# Shaping a minibinder against the Neisseria ribonuclease P protein

Target, the ribonuclease P protein component from Neisseria: MQVLQSDINPYGHARLGLVVGKKAAKRANERNYMKRVIREWFRCHKNELPPRDFVVRVKQRFDRSSFTEARRELAQLMLSQKS

Starting minibinder, 72 residues: PPPPRLEVFVVDDDDGRPYVYAAAFDGDGEPLGLRRVPASAASKLMRYAEKNDGRVSPEEFDRLFREFRVVE

A model of the two together, with the target as the first chain:
Amino acid sequence: MQVLQSDINPYGHARLGLVVGKKAAKRANERNYMKRVIREWFRCHKNELPPRDFVVRVKQRFDRSSFTEARRELAQLMLSQKS
Amino acid sequence: PPPPRLEVFVVDDDDGRPYVYAAAFDGDGEPLGLRRVPASAASKLMRYAEKNDGRVSPEEFDRLFREFRVVE
Repeated sequence: MQVLQSDINPYGHARLGLVVGKKAAKRANERNYMKRVIREWFRCHKNELPPRDFVVRVKQRFDRSSFTEARRELAQLMLSQKS
Repeated sequence: PPPPRLEVFVVDDDDGRPYVYAAAFDGDGEPLGLRRVPASAASKLMRYAEKNDGRVSPEEFDRLFREFRVVE
């Protein structure tokens, strides 16, 4: 996964944008699964994030067998500013 | 030094409304910035990125990124 950040946004809270293209997964249900996992993570952690726009780009498909690894990577990329 | 590269993204937010962002990267692939692009400019920027494989001269990069930069 890749995470890109804007400057401070005018909305006062973190916002999420998703890029899950056909290069990551050809099937729509696979793309929707990955979007849901990322949105759920964001919903649970948005209060820990600065008021910036975050664009999460999925480069490689992840699924239920790699769910834990994908969430760990996402947490590291989204929260790396603190470490 | 390698020229900066521009990529354009159509992203969905939680309400399903698409937005267009432009991200700039240096020659080493390090992000230089991310800006939301207004819908009126999105087609031009997407065409430019496709046509030029995202590669631009320093002058074109500065012109294009500034021209399409939106502060919200």

The site spans the target's sheet, where hydrophobic L4, V19 and V55 lie among charged R15, D53 and R57. It also takes in a loop from S6 to Y11 and a helix carrying K35, R39, F42 and K46. All structures and binding effects here are inferred by computation, not observed. Each candidate is made from and compared with the parent sequence, meaning the best design so far.

## The binder's strands and loops

The starting design has no reliable placement on the target, so its residues have no contacts to assign. The first candidate makes D13N + L34E, in the binder's first and third strands. Predicted affinity falls. The placement is still uncertain, so contacts cannot say why.

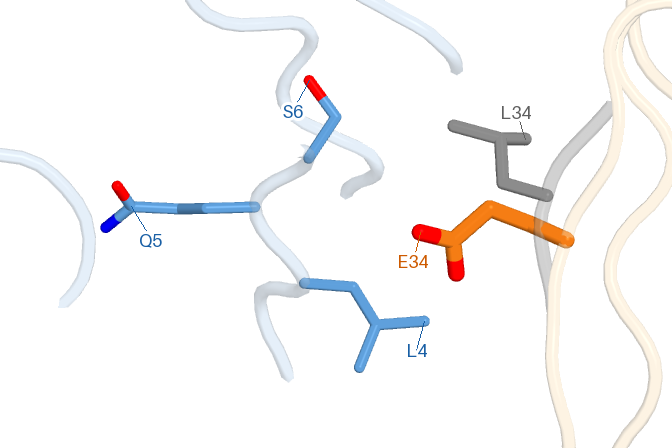
L34E near target L4, Q5 and S6, with the earlier binder overlaid on the candidate's pose; the old side chain is gray, the new one orange and target residues blue. Only one of the repeated predictions is pictured each time, with dashes for its possible hydrogen bonds; only those that persist from model to model count as bonds in the text.

D14E + L34H + R36D lengthens an acidic loop residue and alters two third-strand positions. This candidate is predicted to bind worse, again without a trustworthy complex to interpret.

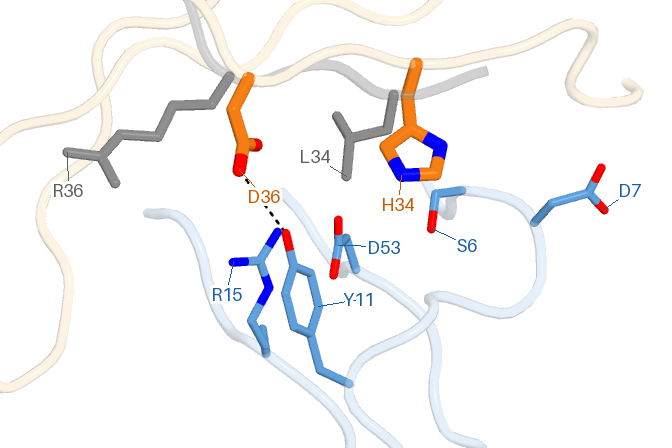
L34H and R36D near target S6, D7, Y11, R15 and D53, with the earlier binder overlaid.

R35Q + R36Q removes two positive charges from the third strand. Computed binding stays about level, and the binder's position remains unsettled.

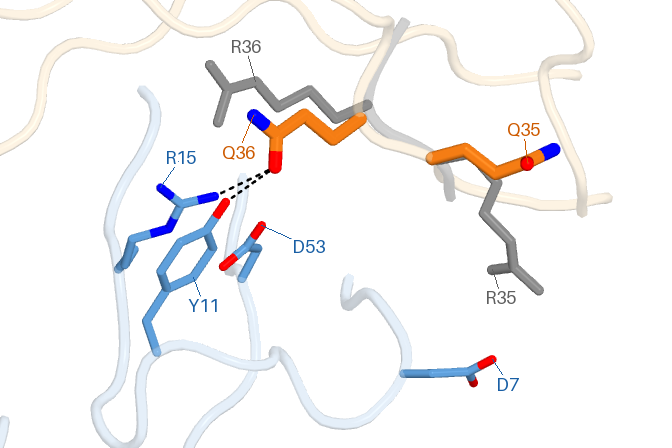
R35Q and R36Q with target D7, Y11, R15 and D53.

V10H + Y21N puts more polar side chains in the first and second strands. It comes out behind in the prediction. No dependable interface emerges, though losing two good sheet-forming residues may hurt the fold.

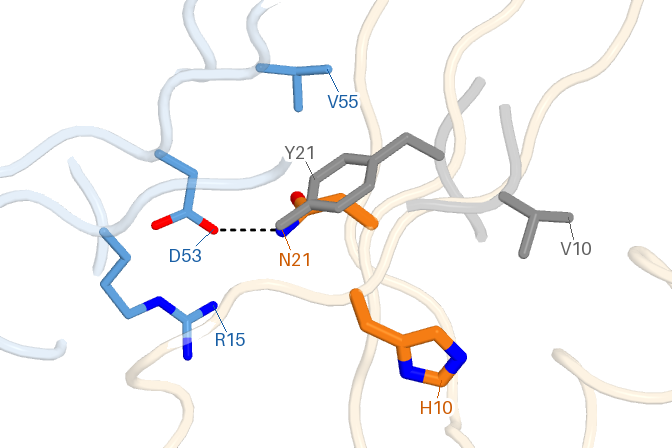
V10H and Y21N with target R15, D53 and V55.

D14E + E72Q pairs the longer loop acid with a neutral side chain at the C-terminus. Predicted affinity rises sharply, and this becomes the parent sequence. The binder now docks in a defined way, with its E14 lying against target L16 and F42 and forming a salt bridge to K46. Binder Q72 makes no consistent contact. Glutamate's extra methylene plausibly supplies both reach and hydrophobic surface. However, neither substitution is tested alone, and D14E is not enough alongside L34H + R36D.

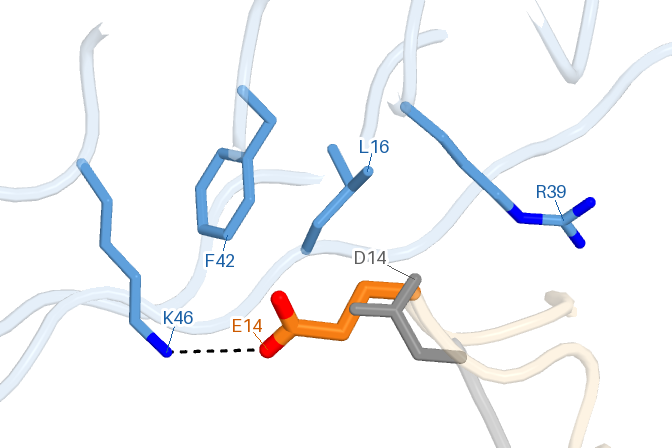
D14E with target L16, R39, F42 and K46.

## Along the target's helix and sheet

E14Q + Y21L neutralizes that glutamate and replaces binder Y21, which rests on target D53 and V55 and hydrogen-bonds to D53. Computed binding goes down steeply, and the docking becomes uncertain. Glutamine cannot form a salt bridge and leucine has no hydroxyl, so either loss could be responsible.

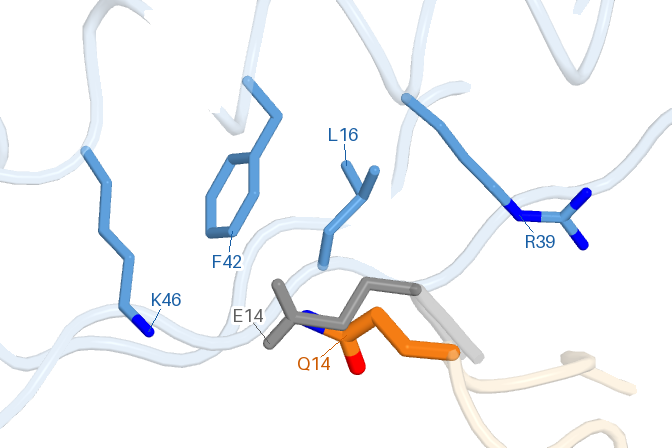
E14Q with target L16, R39, F42 and K46.

D12Y + Y21I changes the same tyrosine along with first-strand D12, which shares a backbone hydrogen bond with target L18 and a salt bridge with K35. The candidate is predicted to bind far worse. It has no reliable placement, perhaps because two polar anchors go at once.

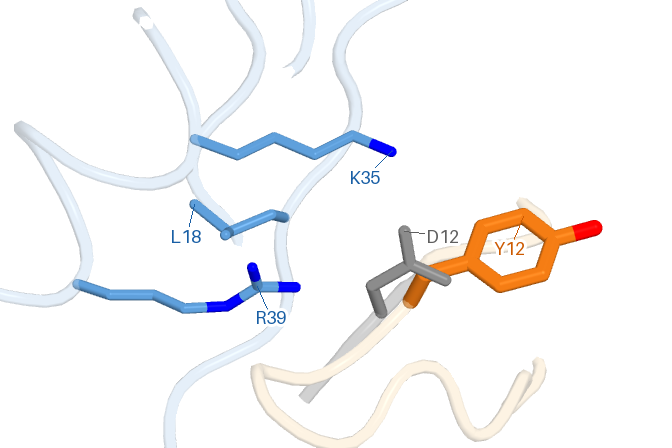
D12Y near target L18, K35 and R39, with the candidate overlaid on the earlier pose.

F9Y + E14K adds a hydroxyl to first-strand F9, which lies against target L4 and V19, and reverses the charge facing target K46. Predicted affinity falls a long way, leaving no clear binding mode. Lysine is probably repelled by the basic helix, and the hydroxyl may suit the hydrophobic patch poorly.

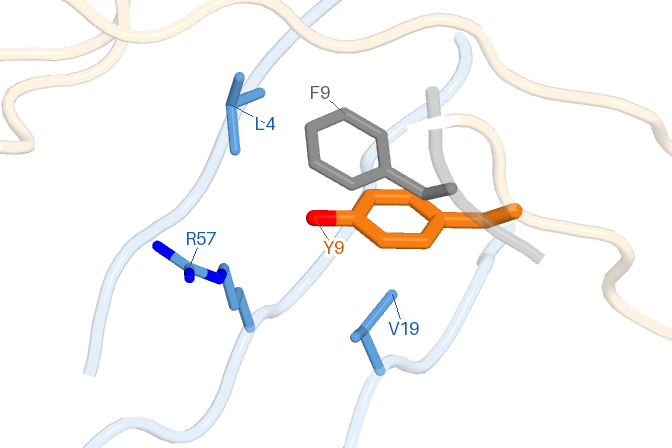
F9Y with target L4, V19 and R57.

F25V + R36M shrinks second-strand F25, which covers target L4, and removes a positive charge near target R15. It comes out far behind in the prediction, with no settled complex. Any relief of charge repulsion may be outweighed by losing the ring.

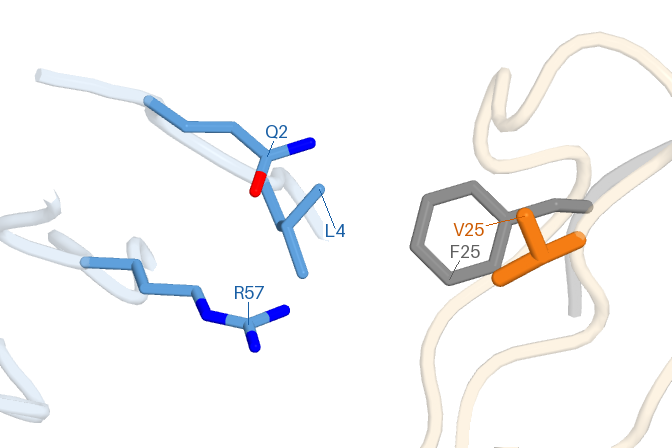
F25V with target Q2, L4 and R57.

## The first strand and the scaffold around it

F9L + A24L + E50R trims the side chain over target L4 and V19, and changes second-strand A24 and first-helix E50, neither of which steadily touches the target. This candidate is predicted to bind better, and all three substitutions enter the parent sequence. Binder L9 only grazes target L4, V55 and R57, while L24 and R50 make no lasting contact. The contacts do not explain the gain, which might come from within the binder's fold.

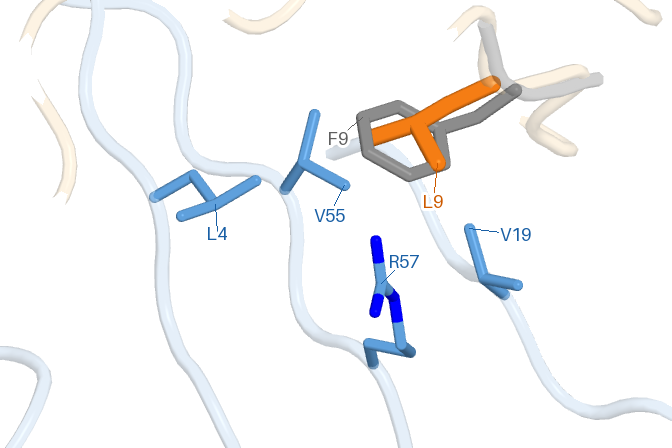
F9L with target L4, V19, V55 and R57.

L9Y + D12N puts a ring at that lightly touching position and neutralizes the partner of target K35. Computed binding drops heavily. Binder Y9 sits against target V19 and V55 and hydrogen-bonds to R57, but N12 merely brushes target L16, having lost L18 and K35. Binder V11 also leaves V19 and V55, and D13 trades its backbone bond to target R39 for a salt bridge with R15. The new contacts seem to come at the cost of the strand's original alignment.

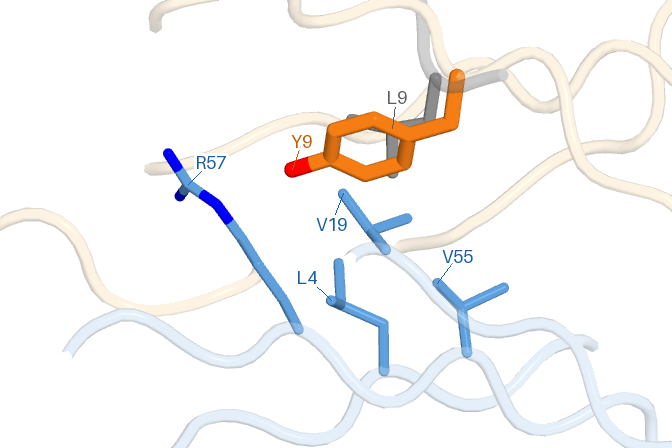
L9Y with target L4, V19, V55 and R57.

D12N + A23I again removes the charge facing target K35, and enlarges a second-strand alanine that just reaches target L4. Predicted affinity falls sharply, and the docking loses definition. The shared D12N is the natural suspect, though it is never isolated.

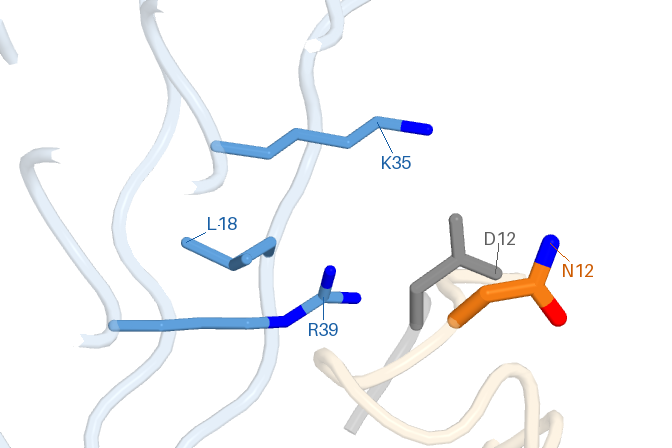
D12N near target L18, K35 and R39, with the candidate overlaid on the earlier pose.

S43V + F65L alters the binder's first and second helices, at positions without steady target contact. It comes out ahead in the prediction and becomes the parent sequence. Neither new side chain engages the target, but binder Q72 now rests against target P10. The effect is presumably indirect, perhaps through helix packing.

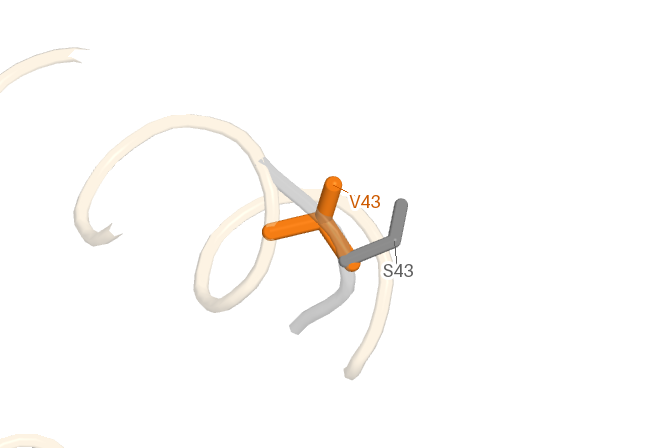
S43V, with no target residue near enough to draw.

## Around the target's N-terminal strand and loop

D12E + F25W + L34E lengthens the acid at target K35, enlarges the ring on target L4, and puts a charge in place of binder L34, which nestles against target L4, Q5, S6 and V55. The candidate is predicted to bind much worse. Binder E12 keeps its bonds and adds a salt bridge to target R39, and W25 also reaches target Q2. Yet E34 makes only a hydrogen bond to the S6 backbone, binder D13 and E14 lose their backbone bonds to R39, and Y21 loses its hydrogen bond to target D53. The extra contacts probably cannot repay these losses and the missing leucine packing.

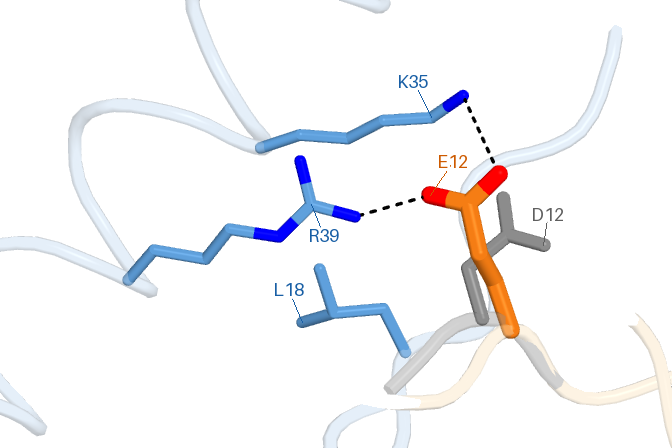
D12E with target L18, K35 and R39.

A23I + L34N enlarges the alanine beside target L4 and swaps the same leucine for a neutral, polar residue. Computed binding goes down by a wide margin. Binder I23 now presses on L4, but N34 only hydrogen-bonds to the backbone of target Q5. Binder Y21 lets go of target D53, and D13 of target R39. Together with the previous candidate, this suggests that position 34 needs hydrophobic bulk, and that charge is not the only problem.

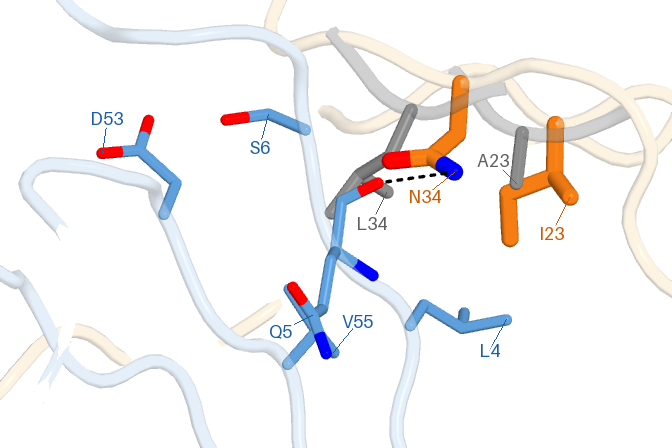
L34N and A23I with target L4, Q5, S6, D53 and V55.

D13Y + L34V replaces the aspartate that has a backbone bond to target R39 and shortens the leucine while keeping it hydrophobic. It finishes far behind in the prediction. Binder V34 retains target L4, Q5 and S6 but misses V55, and Y13 lies on target G17. Both backbone bonds to R39 vanish, as do the contacts of binder V11 with target V19 and binder Q72 with target P10. Valine may be too short, or tyrosine may displace the first strand.

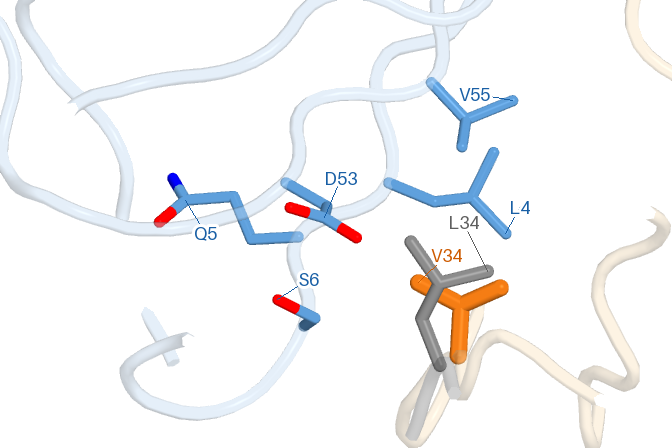
L34V with target L4, Q5, S6, D53 and V55.

D12V + Q72D removes the acid at target K35 and changes the terminal glutamine, which in this parent sequence hydrogen-bonds to the backbone of target D7 and I8 and lies along N9 and P10. Predicted affinity falls greatly. Binder V12 scarcely meets target L18, D72 has no steady contact, and both backbone bonds to R39 are lost. Both substitutions could contribute, since valine cannot form a salt bridge and aspartate lacks glutamine's side-chain hydrogen-bond donor.

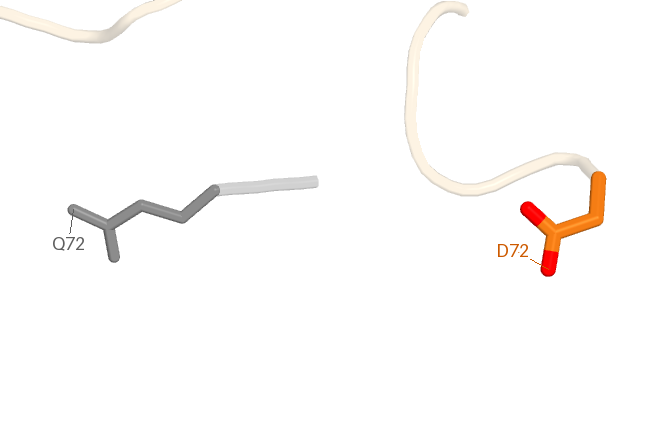
Q72D, with the earlier binder overlaid and no target residue near enough to draw.

## The interface as a whole

The best design carries F9L + D14E + A24L + S43V + E50R + F65L + E72Q. It has a confidently modelled interface and is predicted to bind far better than the start.

Its sequence: PPPPRLEVLVVDDEDGRPYVYAALFDGDGEPLGLRRVPASAAVKLMRYARKNDGRVSPEEFDRLLREFRVVQ

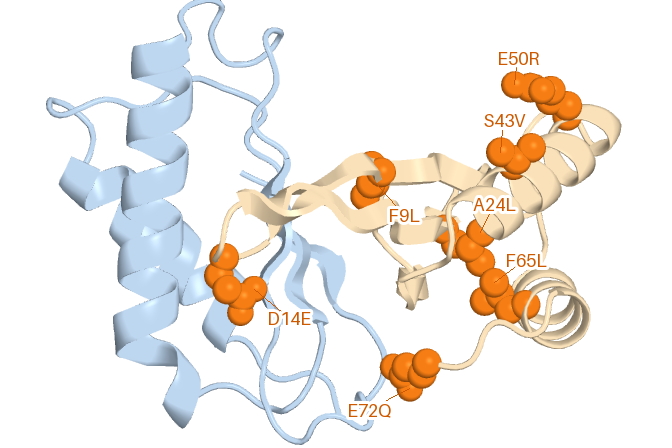
The whole complex, with the target pale blue, the binder pale orange and side chains that differ from the start as orange spheres.

Toward the target's basic helix, the predictions favor an acidic run of binder D12, D13 and E14. D12 pairs with the target's L18 backbone and K35, while D13 and E14 hold R39 through backbone hydrogen bonds. E14 also lies on target L16 and F42, and in this design it hydrogen-bonds to the L16 backbone, with the earlier K46 salt bridge absent.

Across the target's sheet, they favor hydrophobic side chains: binder V11 on target G17, V19 and V55, binder F25 and P31 on L4, and a leucine at binder position 34 spanning L4 and V55. Polar contacts complete the interface, with binder Y21 bonded to target D53, E7 to target R57, and Q72 to the target's loop backbone.

The predictions argue against neutralizing or reversing the acidic run, placing tyrosine at position 9, removing the rings at 21 or 25, and making 34 polar or shorter, although each warning rests on combined substitutions. They also disfavor gaining a new contact at the expense of the backbone hydrogen bonds and hydrophobic packing already in place.